Minibinder design against a bacterial lipoprotein

The target was a bacterial lipoprotein, possibly a single domain of the full protein.

Target sequence: MRRLSLLFLLPATLSACAGNDVIVQRQSSMEGRLEQVMQAQNSSKSEIAGLSLQIKELKDQVAKHAAAENEARQRSEALQSRVQMLTHRLEQIETPARQSDTIELVNREAGTAGREDSVQAEYMKAFGLFSADNYAAAAEAFNAFIADYPEGEYAANARFWLGECYFNTGRYREAVDSYTKVLDSQPSARRAAEAMLKIGLSWQKLDEPAKSKAALHTVVEKYPESAAASQARQHLNQK

The site was largely helical. It included an aromatic and nonpolar surface formed by target Tyr123, Met124, Phe127, Tyr154 and Trp161, along with charged target residues such as Asp133, Arg190 and Arg191. The starting binder had 72 residues and met this site through its first two helices and the loop between them.

Starting binder: MSEEGKKKVSEEQARRMVERFADFARDIAEIEGDEAKRFRPLAEYYASLMGNYPFSEETRAKFREIFIEAFQ

All complexes were computer models, and all binding outcomes were predictions drawn from them, not measurements. Each candidate was made from and compared with the template, meaning the best design up to that point. Substituted positions always belong to the binder.

1. Glutamate in place of both Asp27 and Ile31 was expected to hurt greatly, and no reliable complex emerged. Asp27 had hydrogen-bonded to target Tyr123 and Trp161 and formed salt bridges with target Arg190 and Arg191, while Ile31 had rested against target Glu153 and Tyr154. A longer side chain at 27 may have upset that network, or an acid at 31 may have repelled target Glu153.

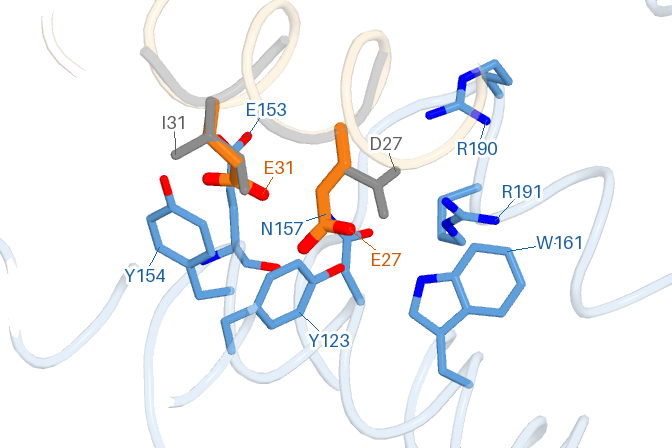
Glutamate at binder positions 27 and 31 near target Tyr123, Glu153, Tyr154, Trp161, Arg190 and Arg191, with old side chains gray, new ones orange and target residues blue. Here and below, any dashes link polar atoms that lie close in one sampled model; a bond that most other predictions lack is treated as absent in the text.

2. Isoleucine in place of Arg26, with leucine in place of Glu30, was expected to hurt. Glu30 had a hydrogen bond to target Ser188 and a salt bridge to target Arg190, which leucine only grazed. Ile26 made no lasting contact, and the binder shifted. Losing the polar bonds probably outweighed any relief from separating Arg26 and the like-charged target Arg190.

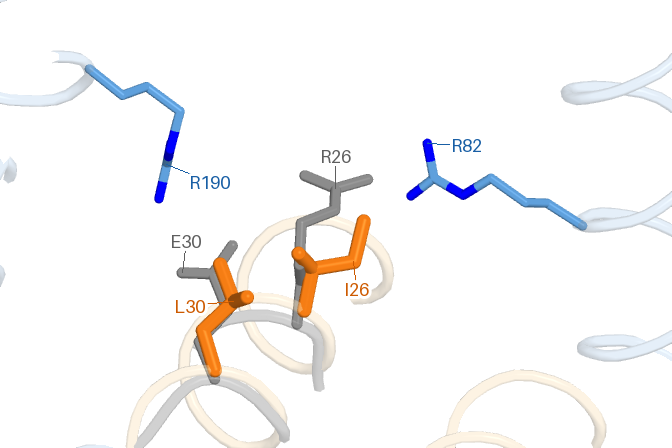
Isoleucine in place of Arg26 and leucine in place of Glu30, with target Arg82 and Arg190.

3. Glutamine in place of Glu32 was expected to hurt severely, leaving the binder's placement uncertain. This loop residue had hydrogen-bonded to target Gln120 and Tyr154. Glutamine is nearly the same size, so the site seemed to need the carboxylate itself, with its charge and two accepting oxygens.

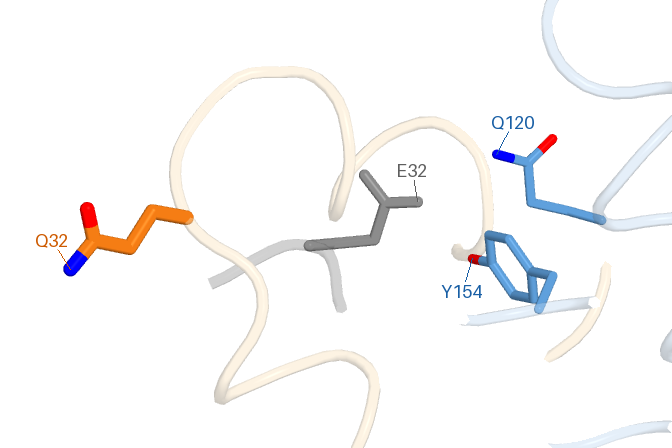
Glutamine in place of Glu32, with target Gln120 and Tyr154.

4. With glutamate in place of Arg26 and lysine in place of Arg38, little change in binding was expected. Glu26 turned a like-charge pairing with target Arg190 into a salt bridge, while Lys38 lost the bridge that arginine had made to target Glu116. The two effects may have cancelled, or both may have been small.

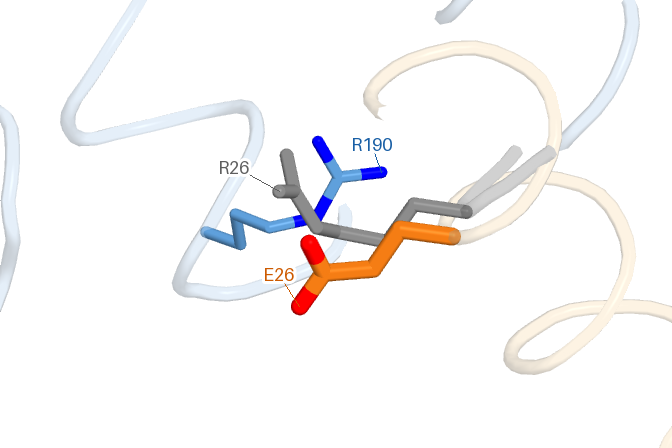
Glutamate in place of Arg26, beside target Arg190.

5. Histidine in place of Arg38 was expected to neither help nor hurt appreciably. The salt bridge to target Glu116 again disappeared, and nothing replaced it. Since this substitution stood alone, it suggested that the bridge contributed little.

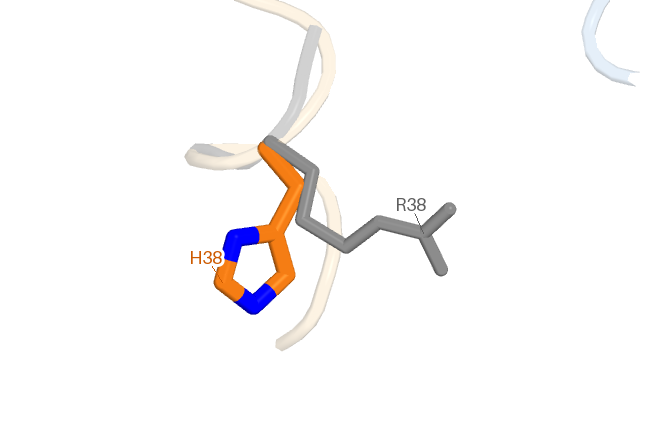
Histidine in place of Arg38, with no target residue near enough to draw.

6. Alanine in place of Tyr46 was expected to help greatly, and this candidate became the template. Tyrosine had lain against target Phe127 and Gly128 and hydrogen-bonded to target Ser131, whereas alanine only brushed target Leu90. The binder settled differently: its Tyr45 reached target Phe127, and its Pro41 and the backbone of its Lys37 met target Gln120, while its Phe39 and Leu42 left target Gln120 and Met124, respectively. Removing the large ring apparently allowed a better overall fit.

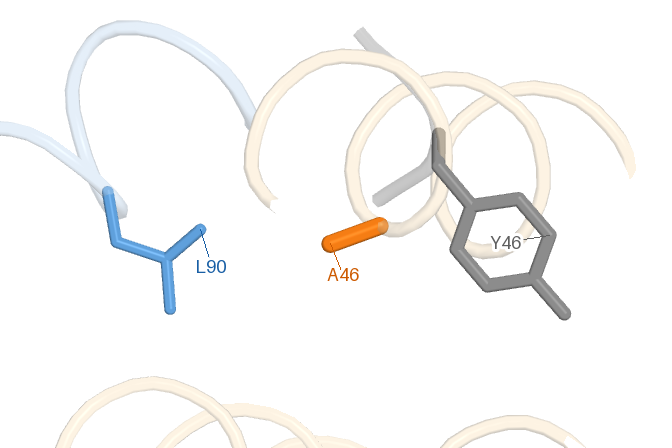
Alanine in place of Tyr46, with target Leu90.

7. Tyrosine in place of both Arg40 and Phe71 was expected to hurt badly. In the new template, Arg40 had salt bridges to target Glu109 and Asp117 and a hydrogen bond to the backbone of target Val106. Phe71, in the third helix, touched target Leu86 and bonded through its backbone to target Arg82. The binder moved and neither tyrosine kept a stable contact, so either loss could have been responsible.

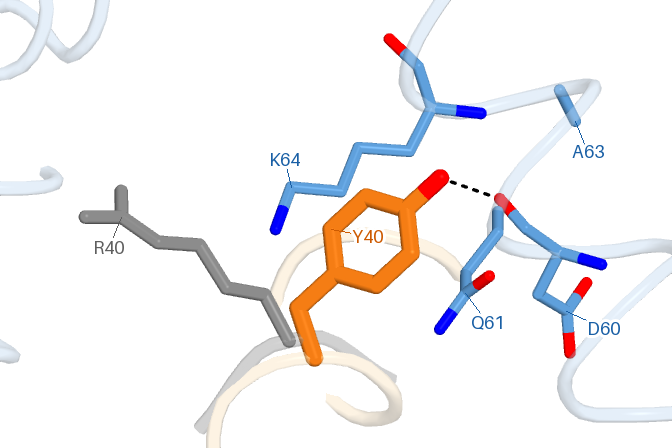
Tyrosine in place of Arg40, with target Asp60, Gln61, Ala63 and Lys64.

8. Tyrosine in place of Glu32 and glutamate in place of Arg40 were together expected to hurt greatly, and the model gave no dependable arrangement. The first removed the carboxylate bonded to target Gln120 and Tyr154, as in candidate 3. The second put a negative charge where arginine had paired with two target acids, which would probably cause repulsion.

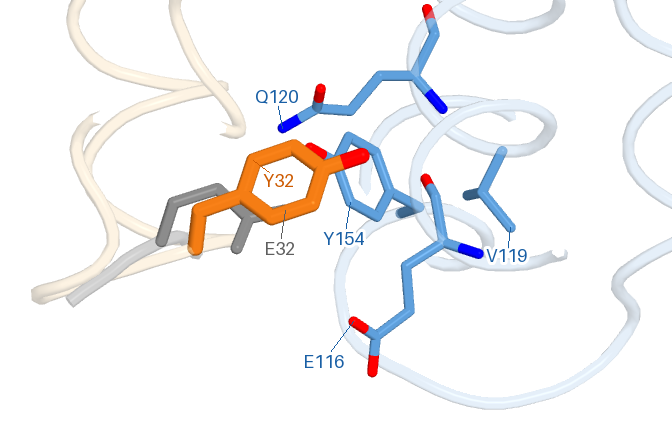
Tyrosine in place of Glu32, with target Glu116, Val119, Gln120 and Tyr154.

9. Tryptophan in place of Arg40, combined with threonine in place of Met50, was also expected to hurt greatly. No trustworthy complex was obtained. Tryptophan could not supply arginine's salt bridges, and threonine may have been too short to reach target Glu94 as methionine had. Arg40 was common to three unfavorable pairs, which implicated it without isolating it.

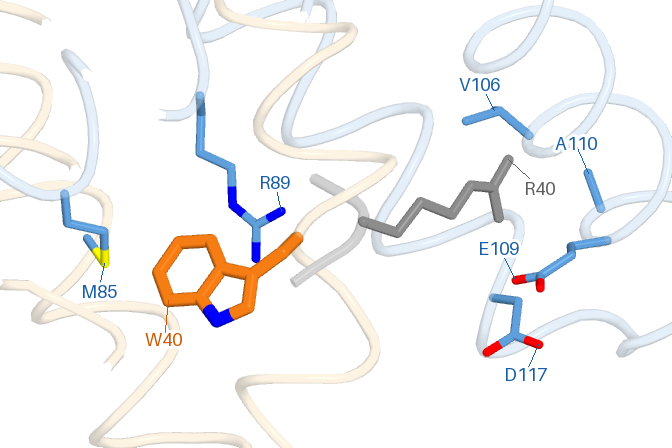
Tryptophan in place of Arg40, with target Arg89, Val106, Glu109 and Asp117.

10. Histidine in place of Ile31 was expected to hurt. It stayed against target Glu153 and Tyr154 and even added hydrogen bonds to target Asn157 and the Glu153 backbone, but binder Lys37 and Pro41 lost touch with target Gln120. The new bonds may not have repaid the cost of drawing a polar ring out of water.

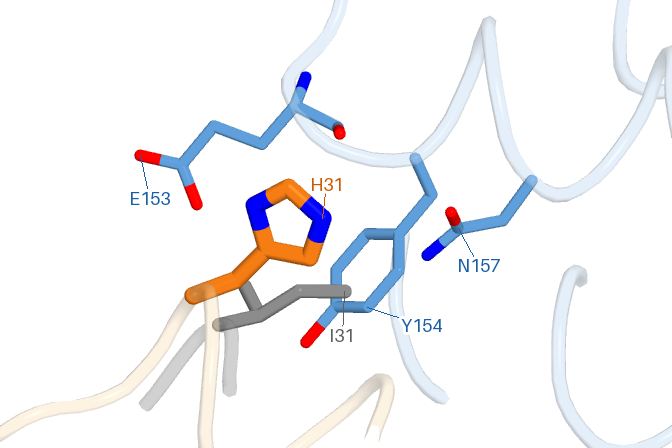
Histidine in place of Ile31, with target Glu153, Tyr154 and Asn157.

11. Isoleucine in place of Leu42 and arginine in place of Glu44 were expected to help, and both passed into the template. Position 42 had no persistent target contact before or after. Glu44 had touched target Val106 and Met124, and arginine kept only the former, while binder Gln13 gained a hydrogen bond to the backbone of target Ala132. These contacts did not clearly explain the gain or assign it to either substitution.

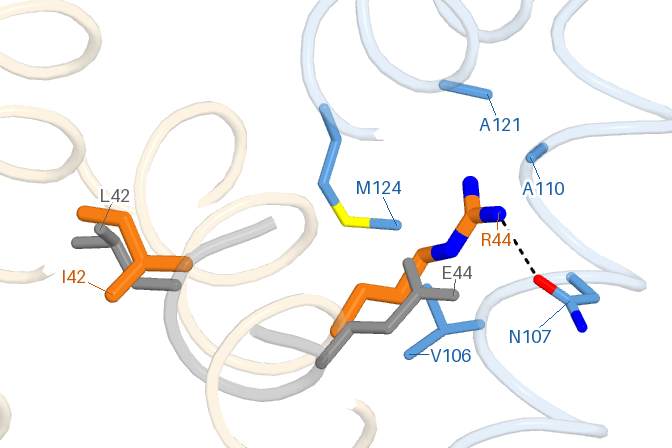
Isoleucine in place of Leu42 and arginine in place of Glu44, with target Val106, Asn107, Ala121 and Met124.

12. For leucine in place of Phe39, binding was expected to stay about level, and the template was unchanged. Both side chains lay against target Arg89, suggesting that this contact did not need an aromatic ring. Binder Ala47 and Phe67 gained contacts with target Ile93 and Leu86, respectively, while binder Gln13 lost its hydrogen bond.

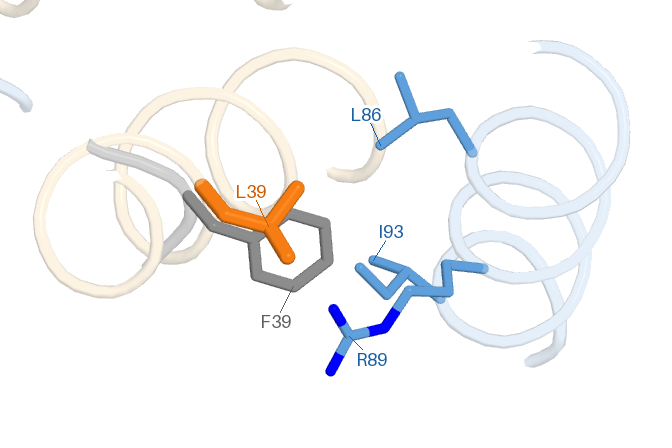
Leucine in place of Phe39, with target Leu86, Arg89 and Ile93.

13. Tryptophan in place of Asp27 and glycine in place of Arg64 were expected to hurt severely, with no convincing binding position. A bulky, uncharged ring could hardly reproduce aspartate's network with target Tyr123, Trp161, Arg190 and Arg191. Glycine gave up a salt bridge to target Glu94 and contact with target Leu90, and it may also have loosened the third helix.

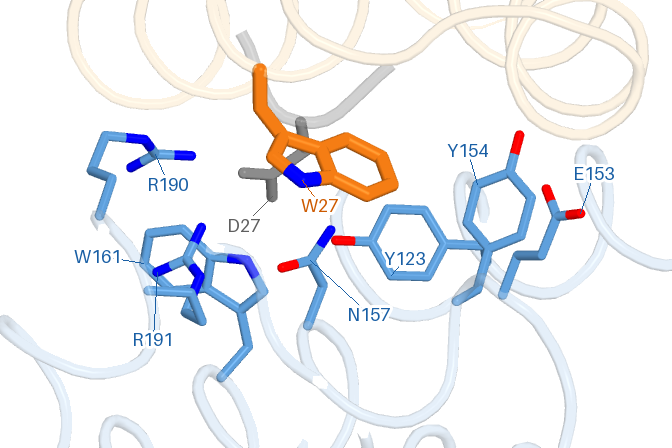
Tryptophan in place of Asp27, with target Tyr123, Asn157, Trp161, Arg190 and Arg191.

14. Valine in place of Pro41, with phenylalanine in place of Tyr45, was expected to help, giving a new template. Valine kept proline's contact with target Gln120. Phenylalanine stayed on target Met124, Phe127 and Gly128, without tyrosine's hydrogen bond to target Ser131. Removing proline may have steadied the second helix, or the less polar ring may have suited this nonpolar patch; the two were not tested apart.

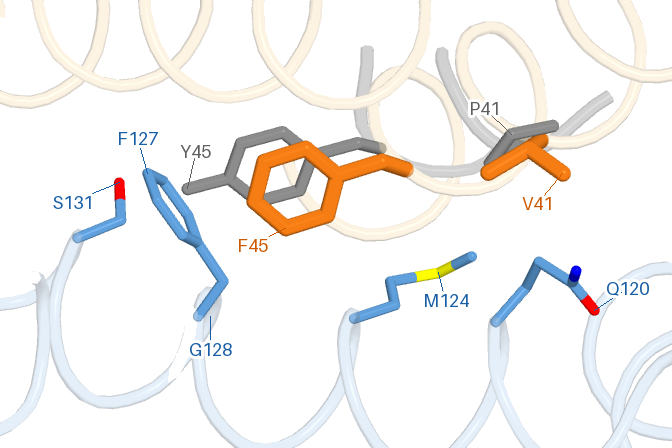
Valine in place of Pro41 and phenylalanine in place of Tyr45, with target Gln120, Met124, Phe127, Gly128 and Ser131.

15. Leucine in place of Phe24 and serine in place of Arg26 were expected to hurt greatly, and the complex could not be modelled reliably. Phe24 had nestled against target Tyr123, Met124 and Phe127, a surface that leucine would probably cover less fully. It was the likelier cause, because position 26, beside target Arg190, had tolerated a charge reversal in candidate 4.

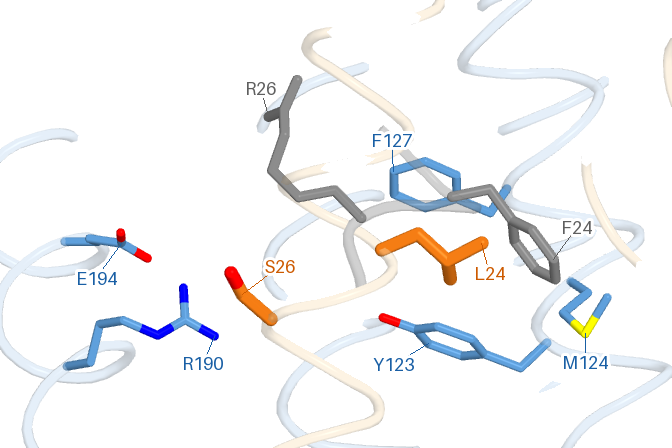
Leucine in place of Phe24 and serine in place of Arg26, with target Tyr123, Met124, Phe127 and Arg190.

16. Phenylalanine in place of both Met1 and Met17 was expected to make little difference and was not carried forward. Position 1 had no regular contact with the target in either form. Phe17 lay on target Ser131 and Ala132 as methionine had, so the ring apparently found little extra to grip.

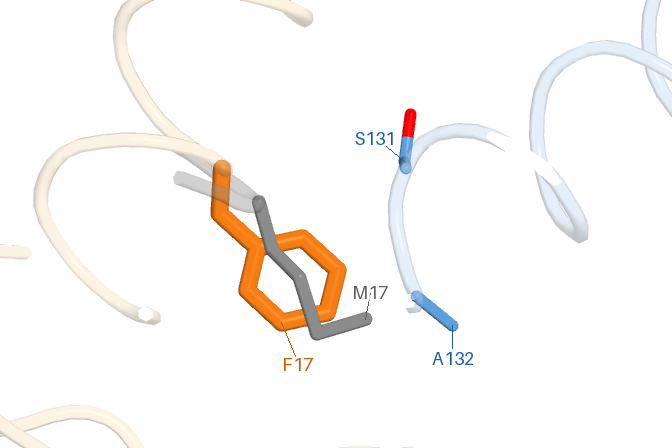
Phenylalanine in place of Met17, with target Ser131 and Ala132.

Candidate 14 was the best design overall, carrying Val41, Ile42, Arg44, Phe45 and Ala46, all in the second helix. It was predicted to bind far better than the starting design, with a confidently modelled interface.

Final binder: MSEEGKKKVSEEQARRMVERFADFARDIAEIEGDEAKRFRVIARFAASLMGNYPFSEETRAKFREIFIEAFQ

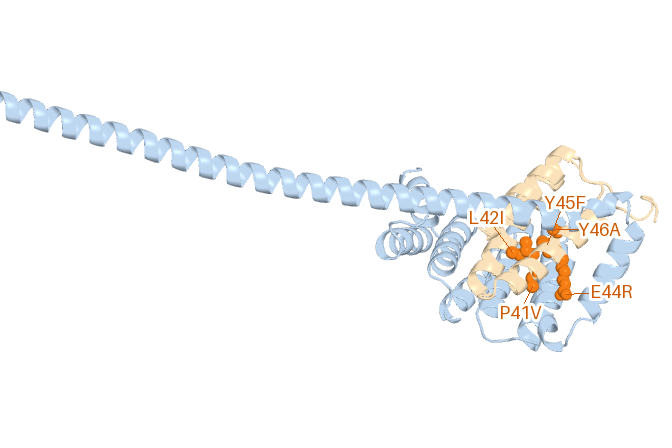
The final complex, with the target pale blue, the binder pale orange and side chains that differ from the start as orange spheres.

The predictions favored a binder with aromatic rings at 24 and 45 over target Met124 and Phe127, a small residue at 46, and nonpolar isoleucine at 31 against target Tyr154. They also favored keeping acids at 27, among target Tyr123, Trp161, Arg190 and Arg191, at 30, beside target Ser188 and Arg190, and at 32, by target Gln120 and Tyr154. Binder Arg16 and Arg20 paired with target Asp133 but were never varied, and the third helix added contacts with target Leu86, Leu90 and Glu94. Positions 1, 17, 38 and 39 tolerated the changes tried.

The clearest things to avoid, according to the models, were tyrosine at 46, a neutral amide at 32 and histidine at 31. Replacing Phe24, Asp27, Glu30 or Arg40 also looked unfavorable, although that evidence came only from paired substitutions, and Arg40 was not among the stable contacts of the final model.